# Nanobody variants against a gluconate 2-dehydrogenase subunit 3 family protein

The target is a bacterial gluconate 2-dehydrogenase subunit 3 family protein.

Target sequence: MTESEMQKALDAALSRRRFLAGVALHGGALVAMQLPRTVRAAMTQSTPQVFTALEWRSIEAVTFRILPSQDGAGAREAQCINFIDKALAHEEAAMLPIYRAGIPALKAVATARHGKDFPELEGGQQDALLVSLQDGVAEGWSEADLPSSDFFETLRIHTLIGFLADPSYGGNRDYVGWKWVGYPGPRHSEGGYSPAQMIGKAPIHPIWKGR

Starting nanobody, numbered sequentially along the chain: AVQLQASGGGFVQPGGSLRLSCAASGFTFSSFYMGWFRQAPGKEREFVSAISNSGGSTYYADSVKGRFTISRDNSKNTVYLQMNSLRAEDTATYYCARRLTNFHFFGGTMVFYSVWGQGTQVTVSS

Predicted structure:
């Protein structure tokens, strides 16, 4: 493999994860040990706290498109869905209404386009639907009730946090996100990450075209 | 449409004060953290301050702690930045933005902000 071929493969991988690479390059101390032990134990459990089984499956499918598996690291391996469920019961509870409105709307759009719920769509159909939500042009979505871009961006951000936050928050299973970006774990205020330790430096830019 | 309109910038002497405002429309303002960022010519946009959706928690970059105060009025859909003891290095275009997460350790990271207002210029010069 030539250096040029290696660079192209790295650029392609980074374009699928460019918002994650941007977060990693900023560095800083991750404060994961601030939660009480009983709250931390609940956050690592796989049992749903706020999502129904159907809601869980729908949001999980979205996270898989936002951060697909690559070299054994993605939203699936990190269990970003578990992070989201636990965060909505605690730190992100104020964002729960976005999910309550957005999940039925996502089902309605998926059903109108393809006759199936979102998790049952083919990957290309899922991607096209998510792009239309990001762009605010999804036919059948009531933008006045909830801007579809707010729903998409909330999921993008929560998937990112689920991949990179301390595993005590319910995601980043087996440190897969930290290993991918080269983060060595929590540290005191001195020192930070080098960009080289983060395996890339591309600023966060969604695969789904930003504003 | 979702909009953020920043205002209140101007020219001020070192040691002076300004109050910035950011009026929001098109979304449920009280559900979102809000932030202020700034960008000097030729430099990257940097975090200044953030405030929780209720206003109960505030965050500041080290360079502005003790001099700047962020606040919000959810009844007016407005976030404020009171800037005191201004210095030449505070000269920048100031932007307000909407944040979509309550996680503390991501408070200064631009990637967690989804909507950006128009900037307002602050110039501090003798």
């Amino acid at each position: 493999m030539t250096e040029s071929e290696m660079q192209k493969a790295l650029d392609a991988a980074l374009s699928r994860r460019r918002f994650l690479a941007g977060v990693a390059l900023h560095g800083g101390a991750l404060v994961a040990m601030q939660l009480p032990r009983t709250v931390r134990a609940a956050m690592t459990q796989s049992t749903p706290q706020v999502f129904t089984a159907l809601e869980w499956r729908s949001i999980e499918a979205v996270t898989f498109r936002i951060l697909p598996s690559q070299d054994g690291a993605g939203a699936r391996e990190a269990q970003c869905i578990n992070f989201i469920d636990k965060a909505l019961a605690h730190e992100e509870a104020a964002m729960l209404p976005i999910y309550r409105a957005g999940i039925p709307a996502l089902k309605a759009v998926a059903t109108a386009r393809h006759g199936k719920d979102f998790p049952e769509l083919e990957g290309g159909q899922q991607d096209a639907l998510l792009v239309s939500l990001q762009d605010g042009v999804a036919e059948g979505w009531s933008e006045a009730d909830l801007p579809s871009s707010d729903f998409f961006e909330t999921l993008r951000i929560h998937t990112l946090i689920g991949f990179l936050a301390d595993p005590s928050y319910g995601g980043n299973r087996d440190y897969v996100g930290w290993k991918w970006v080269g983060y060595p774990g929590p540290r005191h205020s001195e020192g930070g990450y080098s960009p080289a330790q983060m395996i890339g430096k591309a600023p966060i830019h969604p695969i789904w075209k930003g504003r | 449409a979702v909009q953020l309109q920043a205002s209140g910038g101007g020219f001020v002497q070192p040691g002076g004060s300004l109050r910035l405002s950011c009026a929001a429309s098109g979304f449920t303002f009280s559900s979102f953290y809000m932030g202020w960022f700034r960008q000097a010519p030729g430099k990257e946009r940097e975090f200044v301050s953030a405030i929780s959706n209720s206003g109960g928690s505030t965050y500041y970059a080290d360079s502005v702690k003790g001099r700047f105060t962020i606040s919000r009025d959810n009844s007016k859909n407005t976030v404020y930045l009171q800037m005191n003891s201004l210095r030449a290095e505070d000269t920048a275009t100031y932007y307000c933005a909407r944040r979509l997460t309550n996680f503390h350790f991501f408070g200064g990271t631009m990637v967690f902000y989804s909507v950006w207002g128009q900037g307002t210029q602050v110039t501090v010069s003798s």

All structures and binding effects described here are computed estimates that experiments would have to confirm.

## Aromatic side chains in CDR3 and CDR1

Phe112Tyr, in the binder's CDR3, is predicted to be harmful relative to the starting design, which serves as the parent. Phe112 lies against a hydrophobic patch formed by target Ile157, Leu160 and Ile161, whereas the tyrosine design cannot be placed reliably on the target. The added hydroxyl may be costly to bury among these aliphatic side chains.

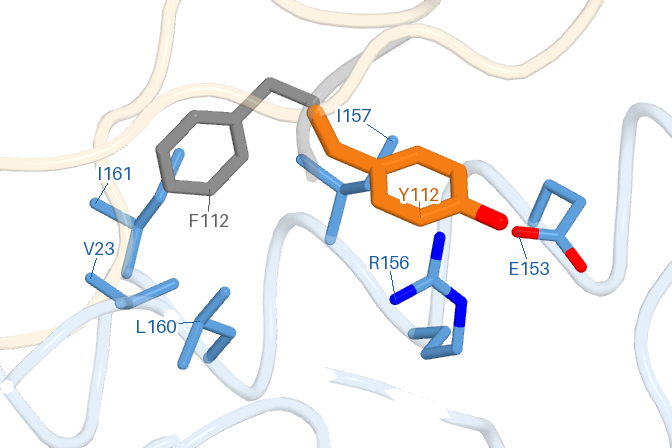
Phe112Tyr overlaid on the parent's pose, with the old side chain in gray, the new one in orange, and target residues including Ile157, Leu160 and Ile161 in blue. Dashes in these pictures mark polar contacts in a single prediction; only those that persist from model to model count as bonds in the text.

The calculation also disfavors Phe103Tyr. The parent's Phe103 sits among target Phe83, Glu91, Glu92, Ile161 and Tyr169, and its backbone hydrogen-bonds to Glu92. No dependable binding mode emerges with tyrosine, which suggests that this partly aromatic site accommodates a hydroxyl at the ring's tip poorly.

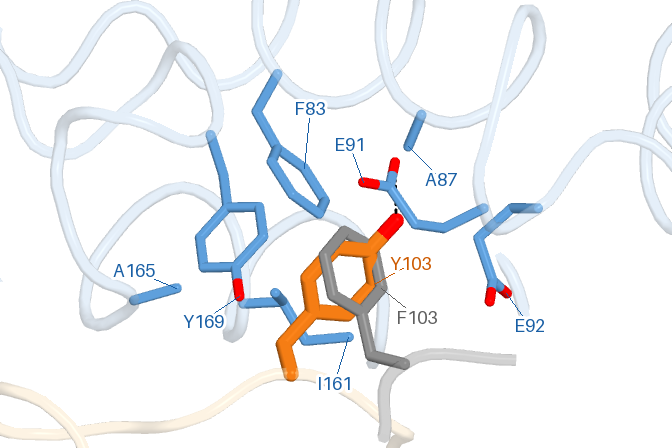
Phe103Tyr among target Phe83, Glu91, Glu92, Ile161 and Tyr169.

Phe112Gln gives a poorer predicted binder than the parent. A flexible, polar amide replaces the ring that covers target Ile157, Leu160 and Ile161, and the geometry of the complex becomes uncertain. Together with the tyrosine result, this points to a preference for a nonpolar side chain here.

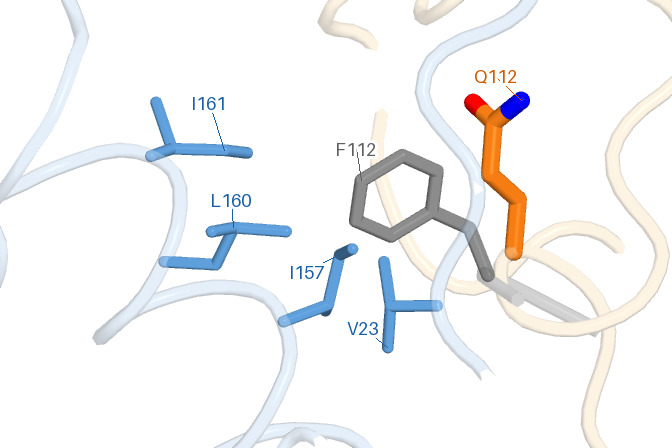
Phe112Gln beside target Val23, Ile157, Leu160 and Ile161.

In CDR1, Phe32Leu comes out behind in the prediction. Phe32 rests on Ile98 in a target helix, and the leucine design has no well-defined position to compare with it. Leucine is still hydrophobic, so the reach or flat face of the ring may be what matters.

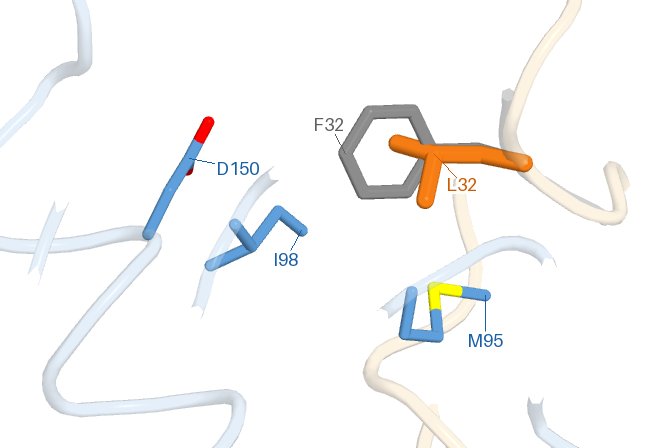
Phe32Leu superimposed on the parent's pose, near target Met95, Ile98 and Asp150.

## CDR3 along the acidic loop and neighboring helices

Asn102Lys is predicted to be deleterious. In the parent, Asn102 hydrogen-bonds to the backbone of target Glu91, while its own backbone bonds to target Glu92. Lysine might seem suited to this acidic loop, but the design yields no trustworthy complex. A compact polar group may fit here better than a long cationic one.

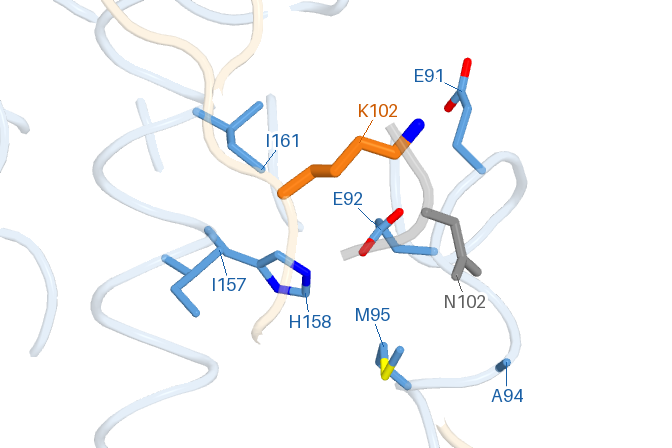
Asn102Lys laid onto the parent's pose, with target Glu91, Glu92, Ala94 and Met95.

Val111Glu comes out ahead in the prediction and becomes the parent. Valine touches target Ile204, whereas glutamate, in a shifted pose, lies against target Leu14 and makes a backbone hydrogen bond to target Arg156. Binder Phe105 meanwhile loses contact with target Ala165. The glutamate forms no modelled salt bridge, so the benefit may come from reseating the loop more than from charge pairing.

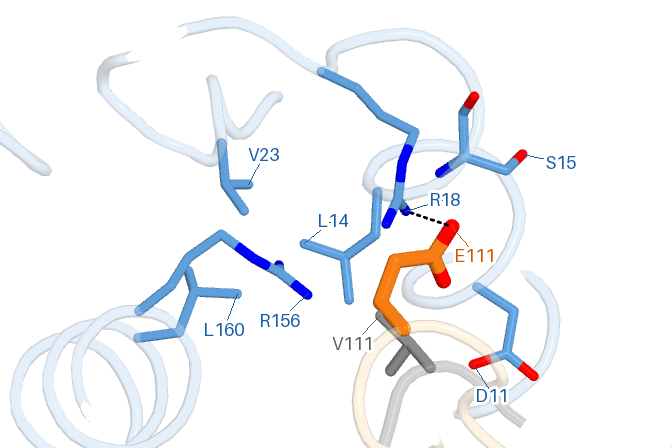
Val111Glu with target Leu14, Arg18, Arg156 and Leu160.

On this parent, Ser114Arg is predicted to be neutral and is not carried forward. Serine only grazes target Asp150, while arginine forms a salt bridge with it. As the pose shifts, binder His104 gains contact with target Tyr169, but binder Arg98 loses its own bridge to Asp150 and binder Leu100 leaves target Glu153. One arginine in effect replaces another, and the gains and losses appear to cancel.

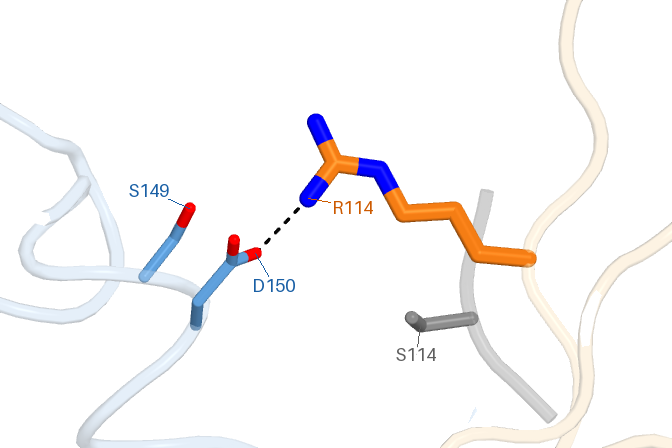
Ser114Arg next to target Ser149 and Asp150.

Asn102Arg is disfavored by the calculation. Asn102 retains its backbone hydrogen bond to target Glu92 in the current parent, but the arginine design cannot be positioned with confidence. As with lysine, a long basic side chain may disturb the close approach to the target loop despite its complementary charge.

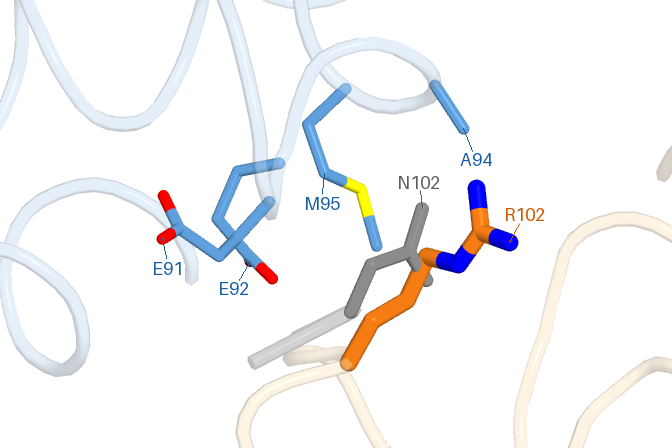
Asn102Arg alongside target Glu91, Glu92, Ala94 and Met95.

Thr101Ile is a far poorer predicted binder than the parent. Thr101 both hydrogen-bonds to target Glu92 and nestles against target Ile157 and Ile161. Isoleucine keeps the β-branched shape but is larger and lacks the hydroxyl, and its complex is poorly defined. Losing the bond to Glu92 is a plausible cause, as is crowding.

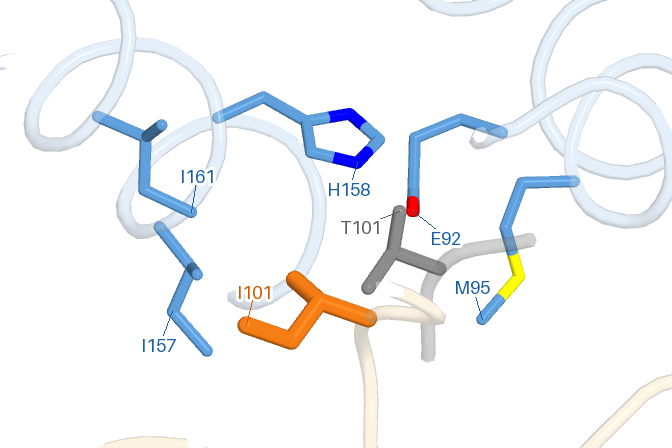
Thr101Ile among target Glu92, Ile157, His158 and Ile161.

Thr101Arg is predicted to be strongly deleterious as well. Arginine could in principle pair with target Glu92, but no credible arrangement replaces the threonine's hydrogen bond and packing. The space beside target Ile157 and Ile161 probably calls for a small side chain as well as a hydrogen-bond donor.

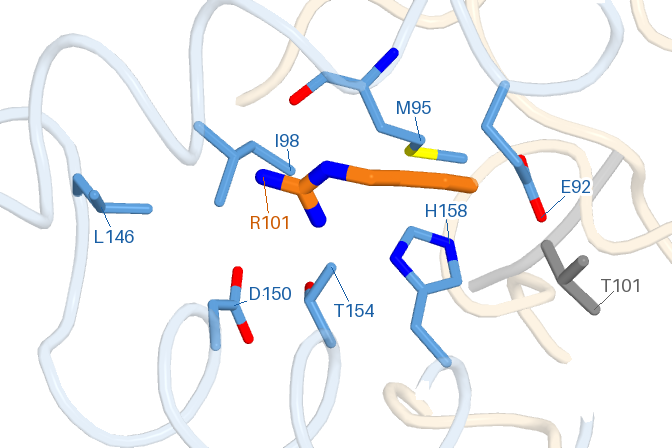
Thr101Arg overlaid on the parent's pose, with target Glu92, Met95, Thr154 and His158.

## The CDR3 tip and the target's N-terminus

Phe105Arg is predicted to be beneficial, and the parent now carries Val111Glu+Phe105Arg. The phenylalanine contacts target Met33 and Tyr169, whereas the arginine hydrogen-bonds to the backbone of target Met1. The pose changes, with binder Phe106 leaving target Ile161 to lie against Met1 and Thr2 and form a backbone hydrogen bond to Glu3. The gain may reflect this engagement of the target's N-terminus, which a long, flexible donor is well suited to reach.

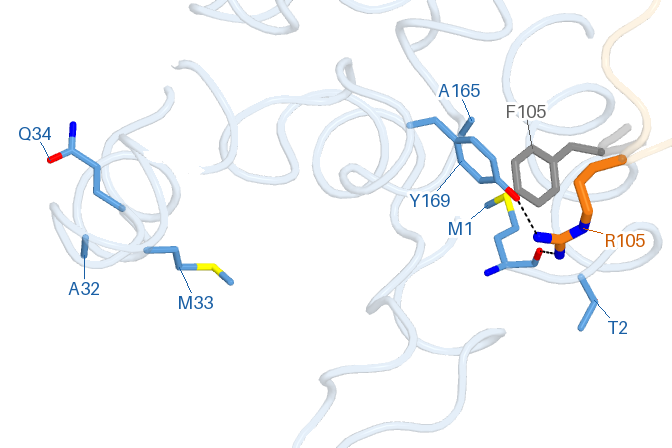
Phe105Arg with target Met1, Thr2, Met33 and Tyr169.

## The helical surface around target Ile98 and Glu153

The Phe32Val design falls behind this parent in the prediction. Phe32 spans target Met95 and Ile98, but valine makes no persistent contact. The binder shifts, gaining contacts with target Arg156, Leu160 and Ala165 while its Arg105 and Phe106 release the Met1–Thr2 end of the target. As with leucine, a smaller aliphatic group seems unable to stand in for the ring.

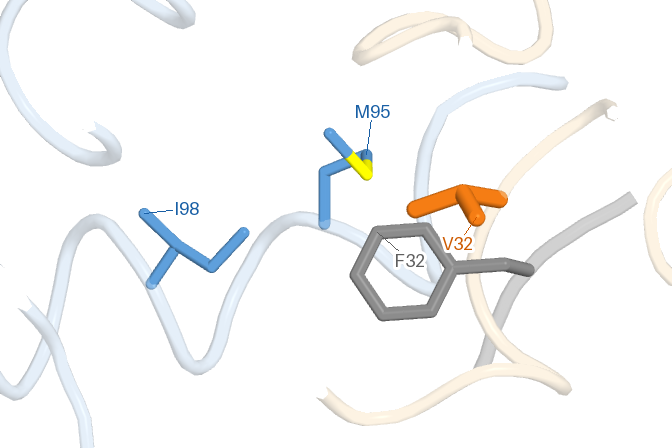
Phe32Val opposite target Met95 and Ile98.

The calculation strongly disfavors Leu100Arg. Leucine lies across target Glu153 and Ile157, and arginine keeps only the Glu153 contact, without forming a salt bridge. Binder Phe32 also loses target Ile98, and binder Arg98 loses its bridge to target Asp150. Binder Phe106 trades target Met1 for Leu10 and Ile161, and the backbone of binder Gly108 bonds to target Gln7, but these changes evidently do not compensate. Leucine's hydrophobic fit may help hold the neighboring contacts in place.

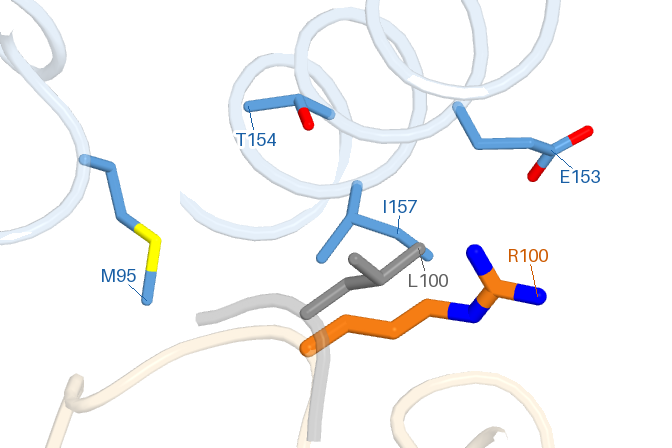
Leu100Arg near target Met95, Glu153, Thr154 and Ile157.

## The interface rim

Gly107Val is predicted to be helpful and is retained in the parent. The glycine backbone hydrogen-bonds to target Glu3, whereas valine has no lasting contact with the target. Binder Phe103 also loses target Glu91, and binder Arg105 and Phe106 lose target Met1. These contacts do not explain the improvement, although valine might usefully restrict the loop's flexibility.

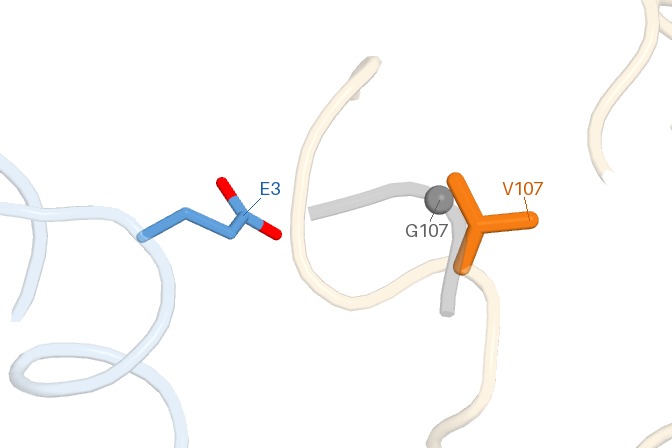
Gly107Val and target Glu3.

Ser31Asp, in CDR1, makes a poorer predicted binder than the updated parent. Serine merely brushes target Ala94 and Met95, while aspartate settles against Ala94, and binder Phe106 gains target Leu164. The added contacts do not account for the decline. One possibility is the cost of bringing a carboxylate to a nonpolar surface near an acidic loop.

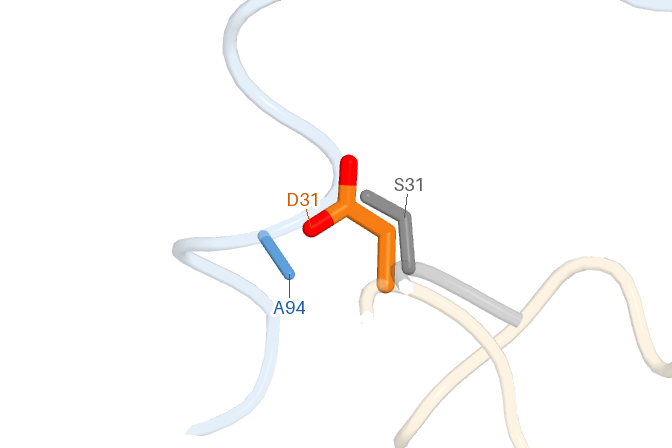
Ser31Asp beside target Ala94.

## The core around target Ile161

Phe112Leu comes out far behind in the prediction. In this parent, Phe112 reaches target Leu10 as well as Ile157 and Ile161, and leucine retains only the isoleucines. Binder His104 loses its packing and backbone hydrogen bond with target Glu91, although binder Phe103 gains contact with Glu91 and binder Ser114 with target Glu153. Considered alongside tyrosine and glutamine, leucine suggests that the site needs the size of a phenyl ring as well as its nonpolar character.

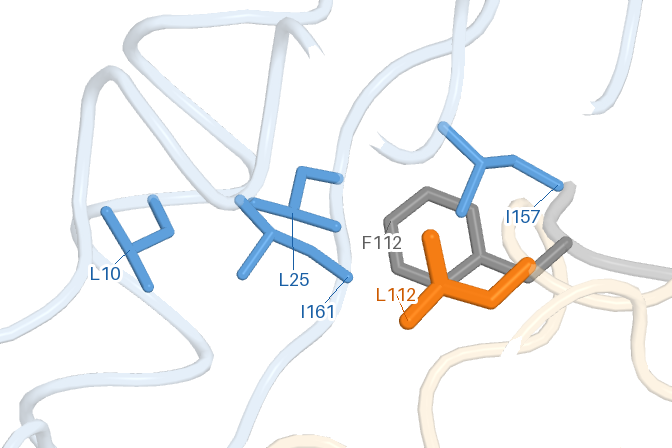
Phe112Leu among target Leu10, Leu25, Ile157 and Ile161.

Phe103Trp is predicted to be harmless but no better, so the parent keeps phenylalanine. Tryptophan preserves the contacts with target Phe83, Ile161 and Tyr169 and the backbone hydrogen bond to Glu92, while exchanging Ala165 for Glu91. The site thus appears to accept a larger ring. Tyrosine's penalty, seen in an earlier parent, more likely stems from its hydroxyl than from bulk alone.

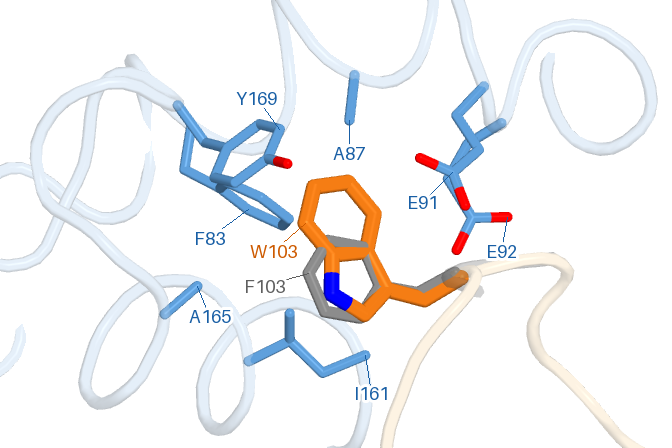
Phe103Trp with target Phe83, Glu91, Glu92, Ile161, Ala165 and Tyr169.

Thr101Met is predicted to be very harmful and is not kept. Methionine cannot reproduce threonine's hydrogen bond to target Glu92, and although it might suit target Ile157 and Ile161, the design has no reliable placement. Isoleucine, arginine and methionine are all larger than threonine and all lack its hydroxyl, so either feature could underlie their shared outcome.

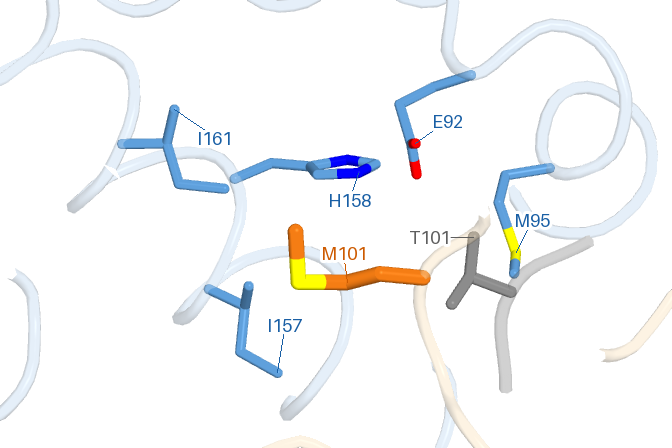
Thr101Met near target Glu92, Met95, Ile157, His158 and Ile161.

## The whole interface

The best design is Val111Glu+Phe105Arg+Gly107Val, a far better predicted binder than the starting nanobody, with a confidently modelled interface.

Final sequence: AVQLQASGGGFVQPGGSLRLSCAASGFTFSSFYMGWFRQAPGKEREFVSAISNSGGSTYYADSVKGRFTISRDNSKNTVYLQMNSLRAEDTATYYCARRLTNFHRFVGTMEFYSVWGQGTQVTVSS

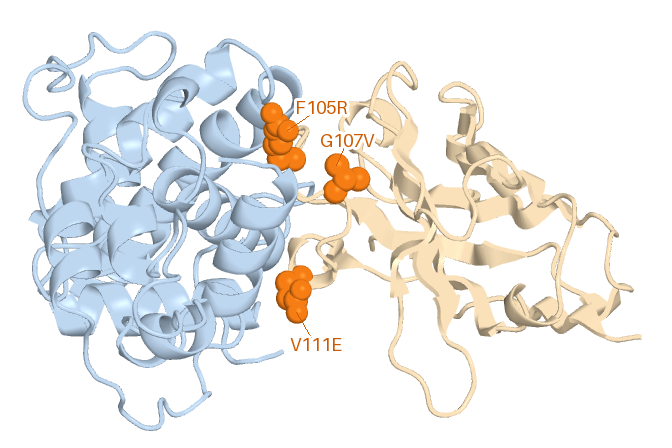
The final complex, with the target in pale blue, the binder in pale orange and the side chains that differ from the start as orange spheres.

The predictions favor a binder whose CDR3 covers the hydrophobic surface at target Ile157 and Ile161 while hydrogen-bonding to the Glu91–Glu92 loop. On the binder, this means a nonpolar leucine at position 100, a small hydroxyl-bearing threonine at 101, a compact asparagine at 102, phenylalanine or tryptophan at 103, and phenylalanine at 112. In CDR1, Phe32 supplies a ring large enough to reach target Met95 and Ile98. Binder Arg98 pairs with target Asp150, and binder His104 bonds to target Glu91 and Tyr169, although neither position is tested by substitution.

The favored substitutions lie between binder positions 105 and 111, a stretch that faces the target's N-terminal helix in the final model. Arg105 forms a salt bridge with target Glu3, Phe106 lies on target Met6, Gln7 and Leu10, Thr109 hydrogen-bonds to target Gln7, and Glu111 rests on target Leu14. Val107 is preferred to glycine despite having no steady contact.

The calculations argue against tyrosine at binder positions 103 and 112, smaller side chains at 32 and 112, and aspartate at 31. They also disfavor long basic residues at 100 to 102, despite the nearby target glutamates. The largest predicted penalties come from replacing Thr101, putting arginine in place of Leu100, and reducing Phe112 to leucine.